Target: TetR family transcriptional regulator, from Priestia megaterium: SKEELFVYSFNESLSRELHFIEGFFDGTNRTIPLEKLLYKFLVEYLDRYDRNFNTSFFIRTSFFPPQHLRELIVHDSYQLTNNLEHLLETLFKEKENSLHSRFSADTATAAYLTILDGLFVEMLYGGRSERLDKRISSTWDVFWQGINDSKQA
Starting binder: LEFIKEILDGDGDDEGKVYTDLFFIFIPAYMQYYDNPDEYSDDDDDAEEGQEKFLSNFRDDVDDYKRRYGHEEIADRAYDFYKRLFYELER

Predicted starting complex, target first:
């Protein structure tokens, strides 16, 4: 049916996004400082939306699923969210001692993912723009300063 | 559905890449068309007008793809394939 084709298409796009995420956090990207790695991921994932039809389909459908498919799309999208959440929590835990952050790894992860989601919302409405660029840099600066406040006392 | 799985599984060469790219352009456009019939036809009973509008819009998207990425012959074949798929979905 038409609905089966759409759901299949979404799940295929989801699988491709999972491979991107796993590939990004594997290999040589692990050799750079966490600050640069996480900022690079924000920029590259937003760039991917702009360059990749698979990614734009996935992101738009995740935020604006067809009304009659919403529960199924949301359920399936949690596979990506959970995978990314786990990867980020692991990364923040690895650096927990050097950061001396007031915030636990799961709190830092939640904030980072919220920033990523908010940046995609701006991308969906306004596209790549000076407004988006300012949001990327401004929210990142505040976020990283907050979690990297290890010398407060 | 089976040929769609085969297309998406075989995206390792230029032909597979073009078919896959155009698939991810086609599917959301078709769903918008399917969910919003009033926006594609002025008359309640003029299904042919709505279908022609959809295919004209999709042709424009394919032409834009060719302009940006090349692969003109493959893209033209992919257009014909997705046009057939469109009519299959409408019946």
């Amino acid at each position: 049916s038409k609905e089966e084709l759409f759901v299949y298409s979404f799940n295929e796009s989801l699988s491709r996004e999972l491979h991107f995420i796993e590939g990004f956090f594997d290999g040589t990207n692990r050799t750079i400082p966490l600050e640069k790695l996480l900022y690079k991921f924000l920029v590259e994932y937003l760039d991917r939306y702009d360059r990749n039809f698979n990614t734009s389909f996935f992101i738009r459908t995740s935020f604006f699923p067809p009304q009659h498919l919403r529960e199924l799309i949301v359920h399936d999208s949690y596979q990506l969210t959970n995978n990314l959440e786990h990867l980020l929590e692991t990364l923040f835990k690895e650096k927990e001692n050097s950061l001396h952050s007031r915030f636990s790894a799961d709190t830092a992860t939640a904030a980072y993912l919220t920033i990523l989601d908010g940046l995609f919302v701006e991308m969906l409405y306004g596209g790549r723009s000076e407004r988006l660029d300012k949001r990327i840099s401004s929210t990142w600066d505040v976020f990283w300063q907050g979690i990297n406040d290890s010398k407060q006392a | 559905l089976e040929f769609i799985k085969e297309i998406l599984d075989g995206d390792g060469d230029d032909e597979g890449k073009v078919y896959t790219d155009l698939f991810f352009i086609f599917i959301p456009a078709y769903m918008q068309y399917y969910d919003n019939p009033d926006e594609y036809s002025d008359d309640d009973d003029d299904a042919e007008e709505g279908q022609e509008k959809f295919l004209s819009n999709f042709r424009d998207d394919v032409d834009d793809y060719k302009r940006r990425y090349g692969h003109e012959e493959i893209a033209d074949r992919a257009y014909d394939f997705y046009k057939r798929l469109f009519y299959e979905l409408e019946r």
Every structure described here, and every gain, loss or lack of change, is a computational estimate, not a measurement.

### Design 1: D21Y and Y65F

Both mutations face the same target residue, F53. In the starting design, which is the first running best, D21 on binder helix 2 and Y65 on binder helix 3 each rest against it. D21Y replaces a small acid with a large aromatic; Y65F only strips a hydroxyl. The predicted effect is strongly negative, and the starting design stays in place. The model no longer settles on a reliable placement for the binder, so the new contacts can't be read. One possible reason is that tyrosine is too bulky for the spot D21 occupies, but the two changes are not separated.

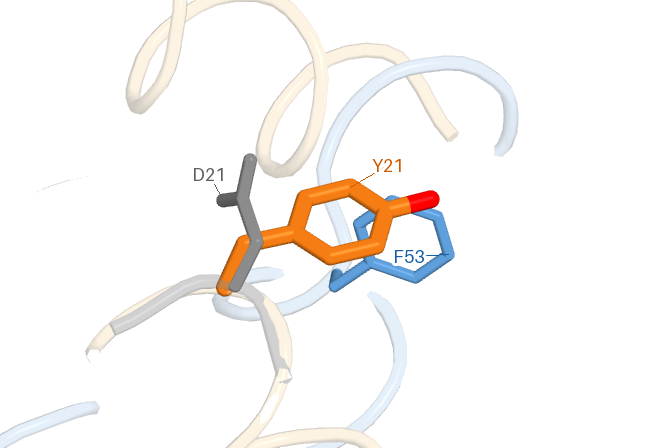
Close-up of D21Y laid onto the earlier design's pose, with the old side chain in gray, the new one in orange and the target's F53 in blue. These views use one predicted model apiece and draw its polar contacts as dashes; some don't hold up in repeat predictions, and the text doesn't count them.

### Design 2: L1R and F23E

L1, in the loop at the start of the binder, touches the target's L5. F23, on binder helix 2, touches L5 and S9. Each mutation swaps a hydrophobic side chain for a charged one. The pair is predicted to be harmful, and the starting design remains the running best. No dependable binding arrangement comes out of the model. Charge set against the greasy L5 is a likely cost, though the blame can't be divided between the two positions.

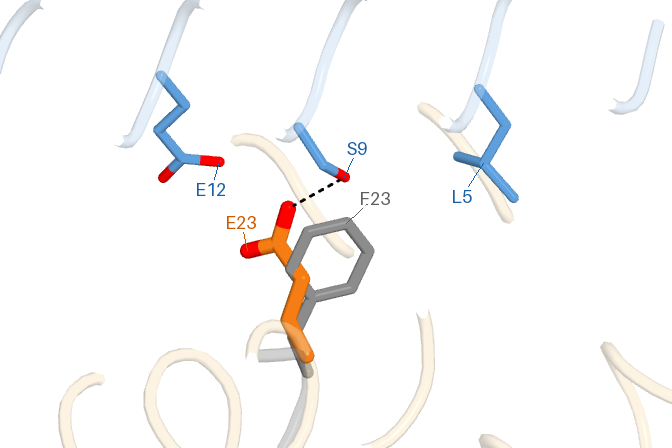
Close-up of F23E, with the target's L5, S9 and E12.

### Design 3: L8R and L89E

L8, on binder helix 1, packs against the target's Y8 and E12, and its backbone hydrogen-bonds to R16. L89, on binder helix 4, packs against K2 and L5, with a backbone hydrogen bond to K2. Both leucines become charged. This is expected to hurt binding, so the running best is unchanged. The predicted position of the binder is too uncertain to show what R8 and E89 do. E89 could in principle attract the target's K2, so the likelier problem is the loss of two hydrophobic side chains at once.

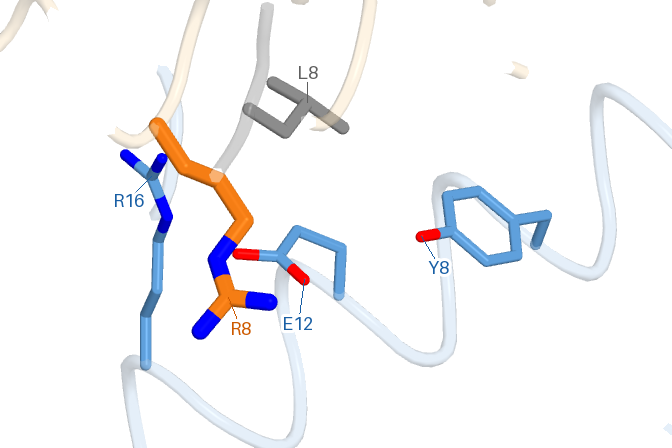
Close-up of L8R, with the target's Y8, E12 and R16.

### Design 4: I27V and Y65G

I27 sits mid-interface on binder helix 2, touching the target's L5, F6, S9 and F57. Y65, on helix 3, lies against F53. I27V trims a single carbon, while Y65G removes a whole aromatic side chain. Together they are predicted to diminish binding, and the starting design is kept. Again the model gives no trustworthy set of contacts. Y65G is the more drastic change, since glycine has nothing to lay against F53, but this pairing can't prove that it is the culprit.

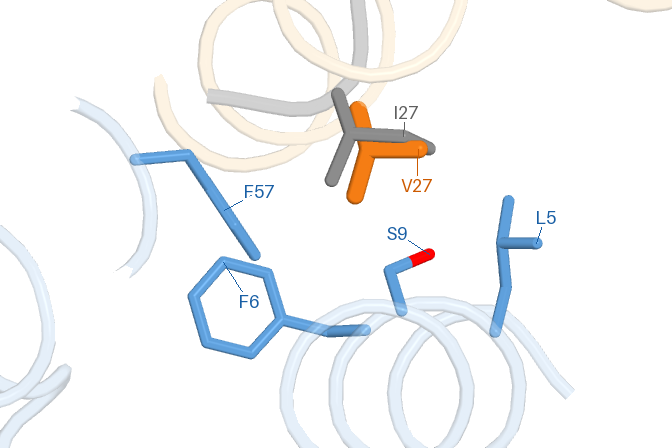
Close-up of I27V, with the target's L5, F6, S9 and F57.

### Design 5: L8I and L89Q

The two leucines from helices 1 and 4 change again, this time more gently. L8, against the target's Y8 and E12, becomes its branched isomer; L89, against K2 and L5, becomes polar but uncharged. The predicted effect is negative, and the running best stands. Here the contacts are visible. I8 keeps E12 and the backbone hydrogen bond to R16 but loses Y8. Q89 only grazes S1 and K2, without the old backbone bond. Elsewhere, the binder's I4 lets go of L5, while F24 gains S9. The shrinking hydrophobic contact around L5 and Y8 probably accounts for the loss.

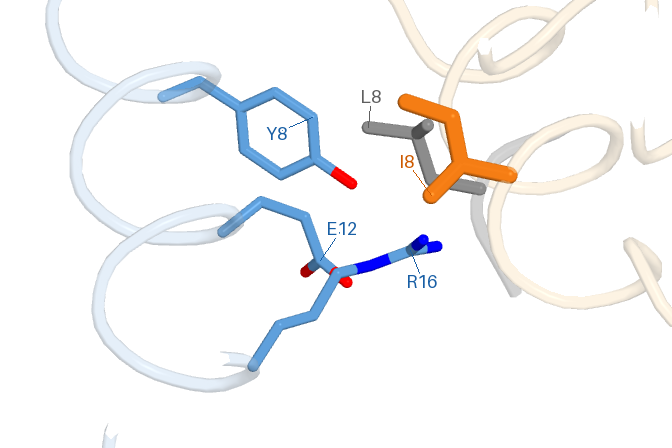
Close-up of L8I, with the target's Y8, E12 and R16.

### Design 6: K5I and L8N

Both positions lie on binder helix 1. K5 packs against the target's Y8, and L8 against Y8 and E12 while its backbone bonds to R16. One mutation adds a greasy side chain and the other removes one. The predicted effect is neutral, so the running best does not change. I5 still covers Y8. N8 gives up Y8 but keeps E12 and the backbone bond, and the binder's F24 now also reaches R16. The hydrophobic I5 may offset what N8 loses.

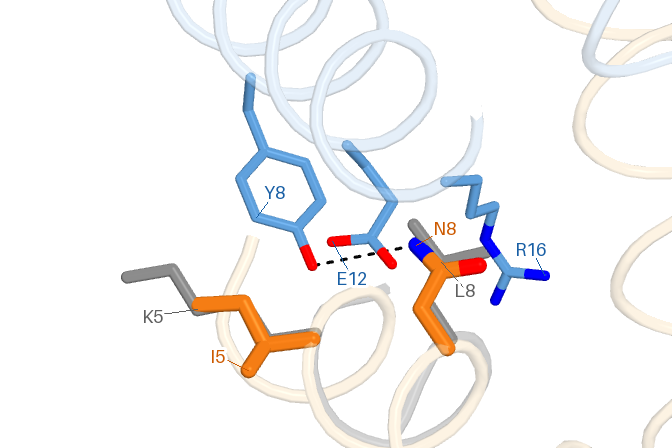
Close-up of L8N and K5I, with the target's Y8, E12 and R16.

### Design 7: L8I and L89G

L8I returns, now with glycine in place of L89, the helix 4 residue that covers the target's K2 and L5. L8 itself starts out against Y8 and E12. The combination is predicted to be harmful, and the starting design holds its place. This time the model offers no reliable arrangement for either residue. Glycine has no side chain to cover K2 or L5, which likely contributes.

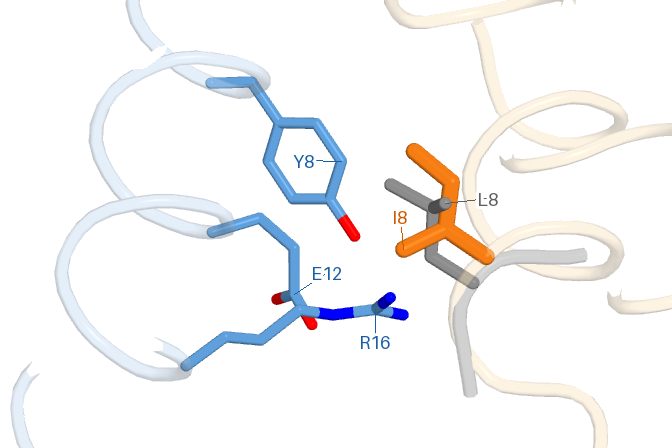
Close-up of L8I, with the target's Y8, E12 and R16.

### Design 8: L1K and I27Y

L1, in the binder's first loop, touches the target's L5 and becomes a lysine. I27, on helix 2 among L5, F6, S9 and F57, becomes a tyrosine. Binding is predicted to drop sharply, leaving the running best as it was. The binder's placement can't be trusted, so neither new side chain can be located. Tyrosine is much larger than isoleucine and may not fit among those four residues; how much L1K adds is unknown.

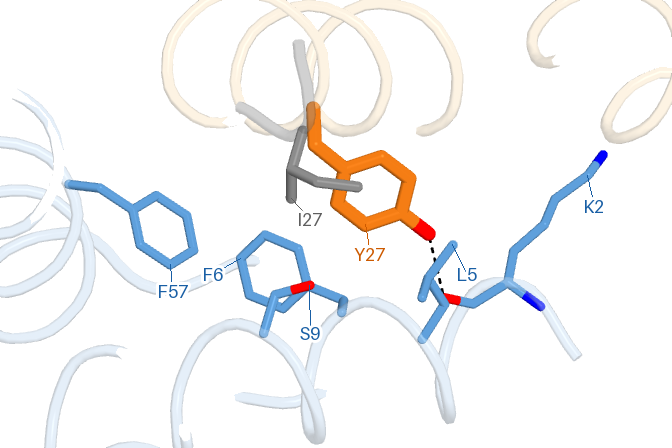
Close-up of I27Y, with the target's K2, L5, F6, S9 and F57.

### Design 9: L8G and Y30I

L8G erases the side chain that meets the target's Y8 and E12 from helix 1. Y30I, on helix 2, replaces the aromatic ring that lies against K2 with an aliphatic group. The pair is expected to hurt, and the starting design is retained. No firm contacts can be assigned to G8 or I30. Both changes cut the surface available to the target, which plausibly explains the result without saying which matters more.

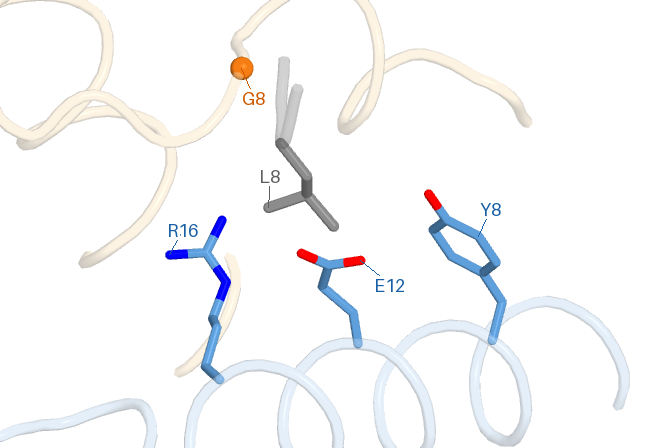
Close-up of L8G laid onto the earlier design's pose, with the target's Y8, E12 and R16.

### Design 10: F24L and L89M

F24, on binder helix 2, reaches the target's S13, F53, N54 and F57. L89, on helix 4, covers K2 and L5. Both replacements remain hydrophobic, so this is a test of shape more than of polarity. The predicted effect is negative, and the running best is not replaced. The model loses its grip on where the binder sits. Leucine lacks the aromatic ring that F24 offers to F53 and F57, a likely part of the cost.

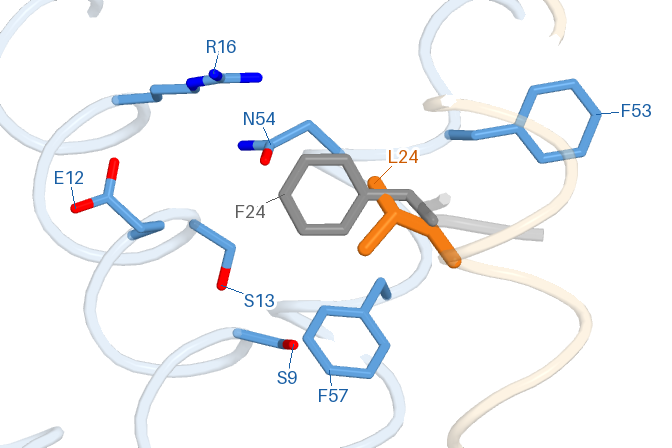
Close-up of F24L, with the target's S9, E12, S13, R16, F53, N54 and F57.

### Design 11: I4K and D11W

I4, on helix 1, packs against the target's L5. D11, in the loop after that helix, forms a salt bridge with R16. I4K brings in a long charged chain, and D11W trades the acid for a large aromatic. The change is predicted to be harmless but no improvement, so the starting design continues as the running best. K4 still touches L5 and adds Y8, while the binder's K5 loses Y8. W11 finds no steady partner, and the bridge to R16 is gone. That bridge may therefore be worth little, unless K4 makes up for it.

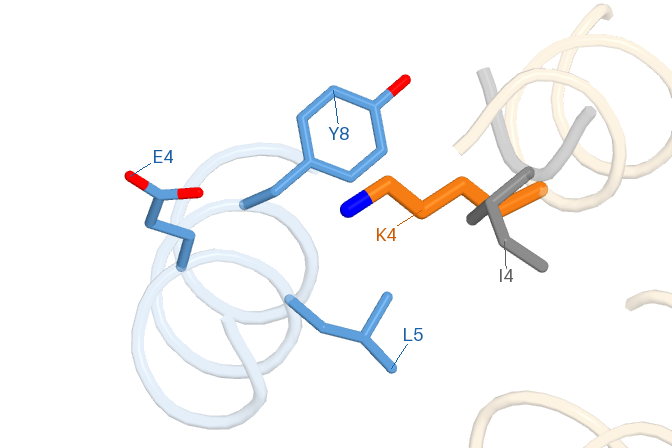
Close-up of I4K, with the target's E4, L5 and Y8.

### Design 12: D21A and F24M

Both residues are on binder helix 2 and both touch the target's F53; F24 also covers S13, N54 and F57. D21A removes a charge, and F24M exchanges an aromatic ring for a flexible chain. The predicted loss is large, and the running best stays put. No credible interface remains to inspect. Losing the ring at position 24 is a reasonable suspect, with D21A possibly adding to the damage.

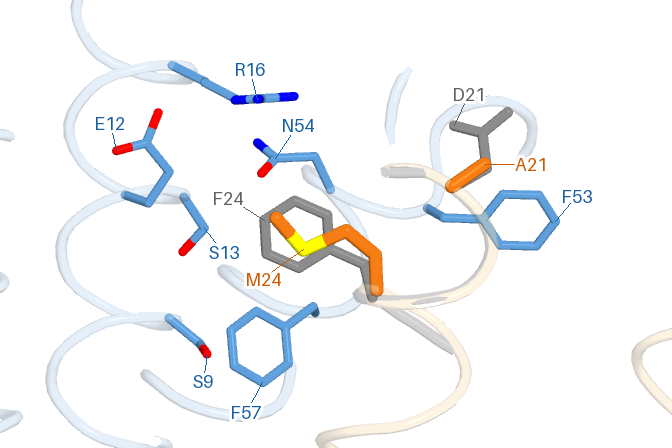
Close-up of F24M and D21A, with the target's S9, E12, S13, R16, F53, N54 and F57.

### Design 13: F24I and L89H

F24, against the target's S13, F53, N54 and F57, becomes a branched aliphatic. L89, against K2 and L5, becomes a histidine. These mutations are predicted to diminish binding severely, and the starting design is carried on. The model can't place the binder with any assurance. Isoleucine, too, lacks an aromatic ring to offer F53 and F57, though L89H may share the blame.

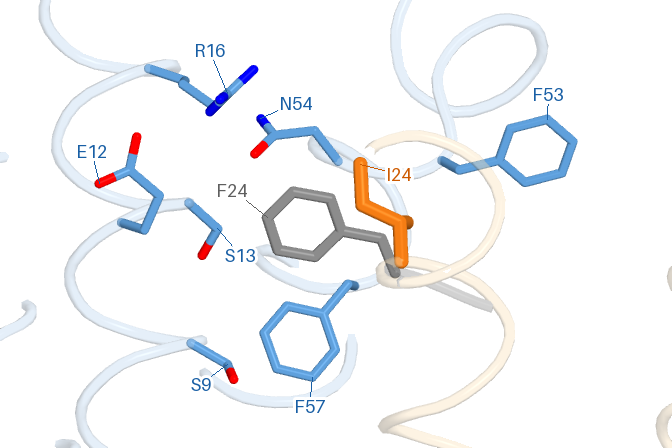
Close-up of F24I laid onto the earlier design's pose, with the target's S9, E12, S13, R16, F53, N54 and F57.

### Design 14: I4Y and F24W

I4, on helix 1, touches only the target's L5, and F24, on helix 2, covers S13, F53, N54 and F57. Both mutations install larger aromatics. The pair is predicted to boost binding, so I4Y and F24W are carried forward in a new running best. Y4 holds L5 and adds Y8. W24 keeps all the contacts of F24 and adds S9, E12 and R16. The binder's Y30 and Y34 now reach F6, and M31 reaches F57, while D11 loses its salt bridge with R16 and I27 loses F6. Greater aromatic surface probably drives the gain, but the two positions share the credit.

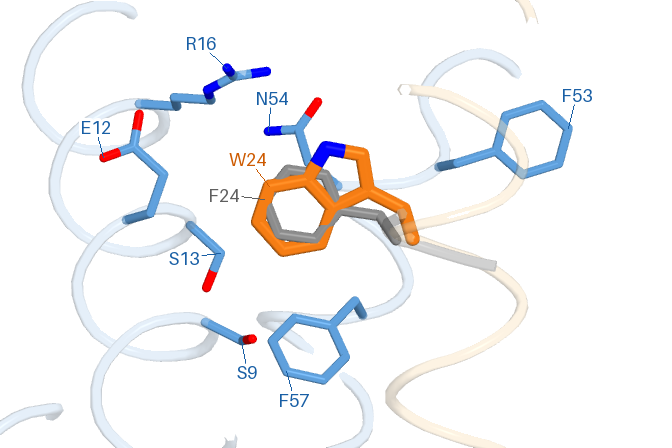
Close-up of F24W, with the target's S9, E12, S13, R16, F53, N54 and F57.

### Design 15: W24M and E90L

Starting from the new running best, W24M replaces the tryptophan that spans the target's S9, E12, S13, R16, F53, N54 and F57. E90L, on binder helix 4, removes an acid that forms a salt bridge with K2. The predicted effect is strongly negative, and the running best with Y4 and W24 is kept. The binder no longer has a dependable modelled position. Methionine can't replace the broad aromatic surface and leucine can't pair with K2's charge; either could be responsible.

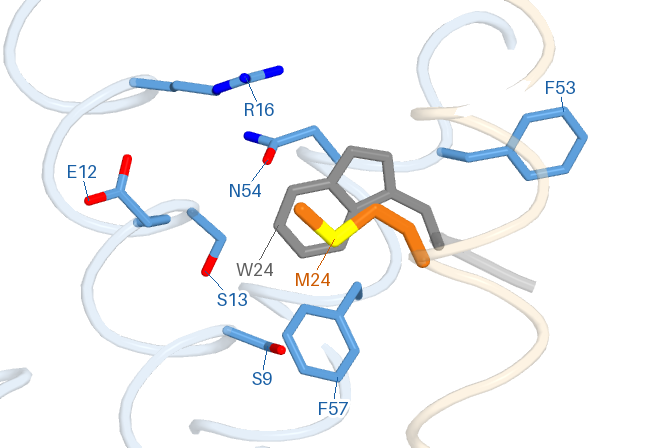
Close-up of W24M, with the target's S9, E12, S13, R16, F53, N54 and F57.

### Design 16: Y4I and W24L

Position 4 goes back to its original isoleucine, giving up a tyrosine that touches the target's L5 and Y8, while the broad W24 becomes leucine. Binding is expected to suffer badly, and the running best is unchanged. I4 keeps only L5. L24 holds F53, N54 and F57 but drops S9, E12, S13 and R16. Some neighbors shift as well: the binder's L1 gains L5, I27 trades S9 for F6, Y30 loses F6 and M31 loses F57. The binder's D9 also ends up near E12, acid beside acid. The lost aromatic surface is the simplest explanation.

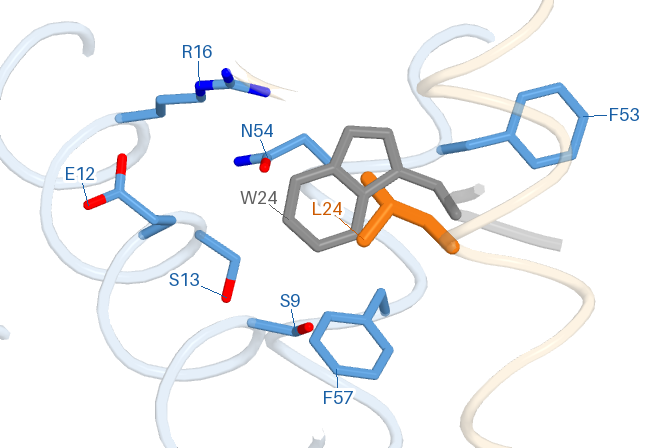
Close-up of W24L, with the target's S9, E12, S13, R16, F53, N54 and F57.

### Design 17: I27V and P28D

Two neighbors on binder helix 2 change. In the running best, I27 touches the target's L5, S9 and F57, and P28 touches F57 alone. I27V trims the side chain slightly, and P28D puts an acid where a proline was. The predicted effect is strongly positive, and both mutations are carried forward. V27 keeps its contacts and adds F6. D28 stays against F57 and forms a salt bridge with R60. Around them, Y30 gains L5, M31 gains T61 and Y34 gains E3, while L89 loses L5. The new pairing of opposite charges is a likely contributor, though I27V is not tested apart from it.

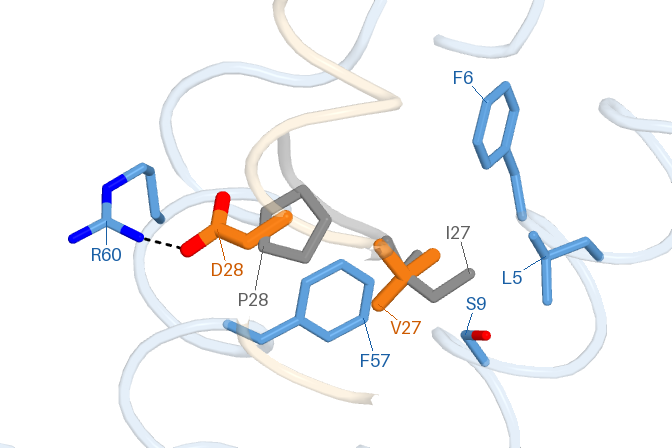
Close-up of I27V and P28D, with the target's L5, F6, S9, F57 and R60.

The best design overall is this last one, which differs from the start by I4Y, F24W, I27V and P28D and is predicted to bind far better.
Final binder: LEFYKEILDGDGDDEGKVYTDLFWIFVDAYMQYYDNPDEYSDDDDDAEEGQEKFLSNFRDDVDDYKRRYGHEEIADRAYDFYKRLFYELER

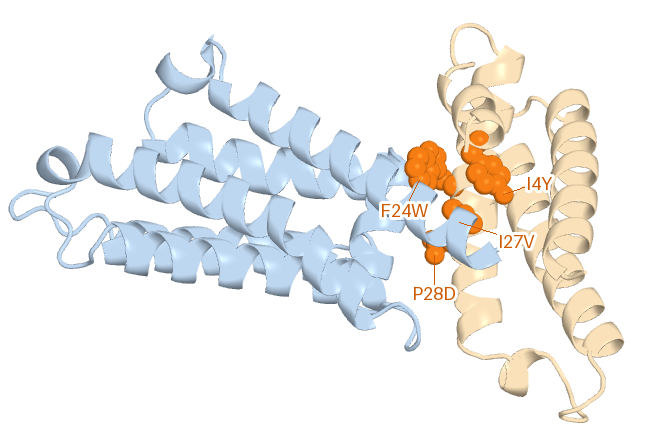
The whole final complex, with the target in pale blue, the binder in pale orange and the side chains that differ from the start as orange spheres.

### What this target wants from a binder

The predictions favor a helix 2 that carries most of the interface. Position 24 gives the most consistent lesson: it wants a large aromatic. Tryptophan appears in the improved designs, phenylalanine serves in the start, and every design with leucine, methionine or isoleucine there fares worse, though always with a second mutation.

Position 27 wants a compact hydrophobic side chain among the target's L5, F6, S9 and F57. Valine works beside D28, and tyrosine appears in a design that loses heavily. At position 28, an acid suits R60. At position 4, tyrosine reaches both L5 and Y8, but it arrives together with W24, so its own share is unknown.

Leucine is the safest choice at positions 8 and 89. No replacement at either improves a design, although L8N alongside K5I is neutral. The predictions also give no reason to move away from D21, F23, Y30, Y65 or E90, each changed only in designs that get worse. Charge at position 1 or 23, facing the greasy L5, is best avoided. The salt bridge from D11 to R16 looks dispensable, since the improved designs do without it.

In short, the predictions favor broad aromatics over F53 and F57, compact hydrophobics near L5 and F6, and acids placed where they can meet R60 and K2.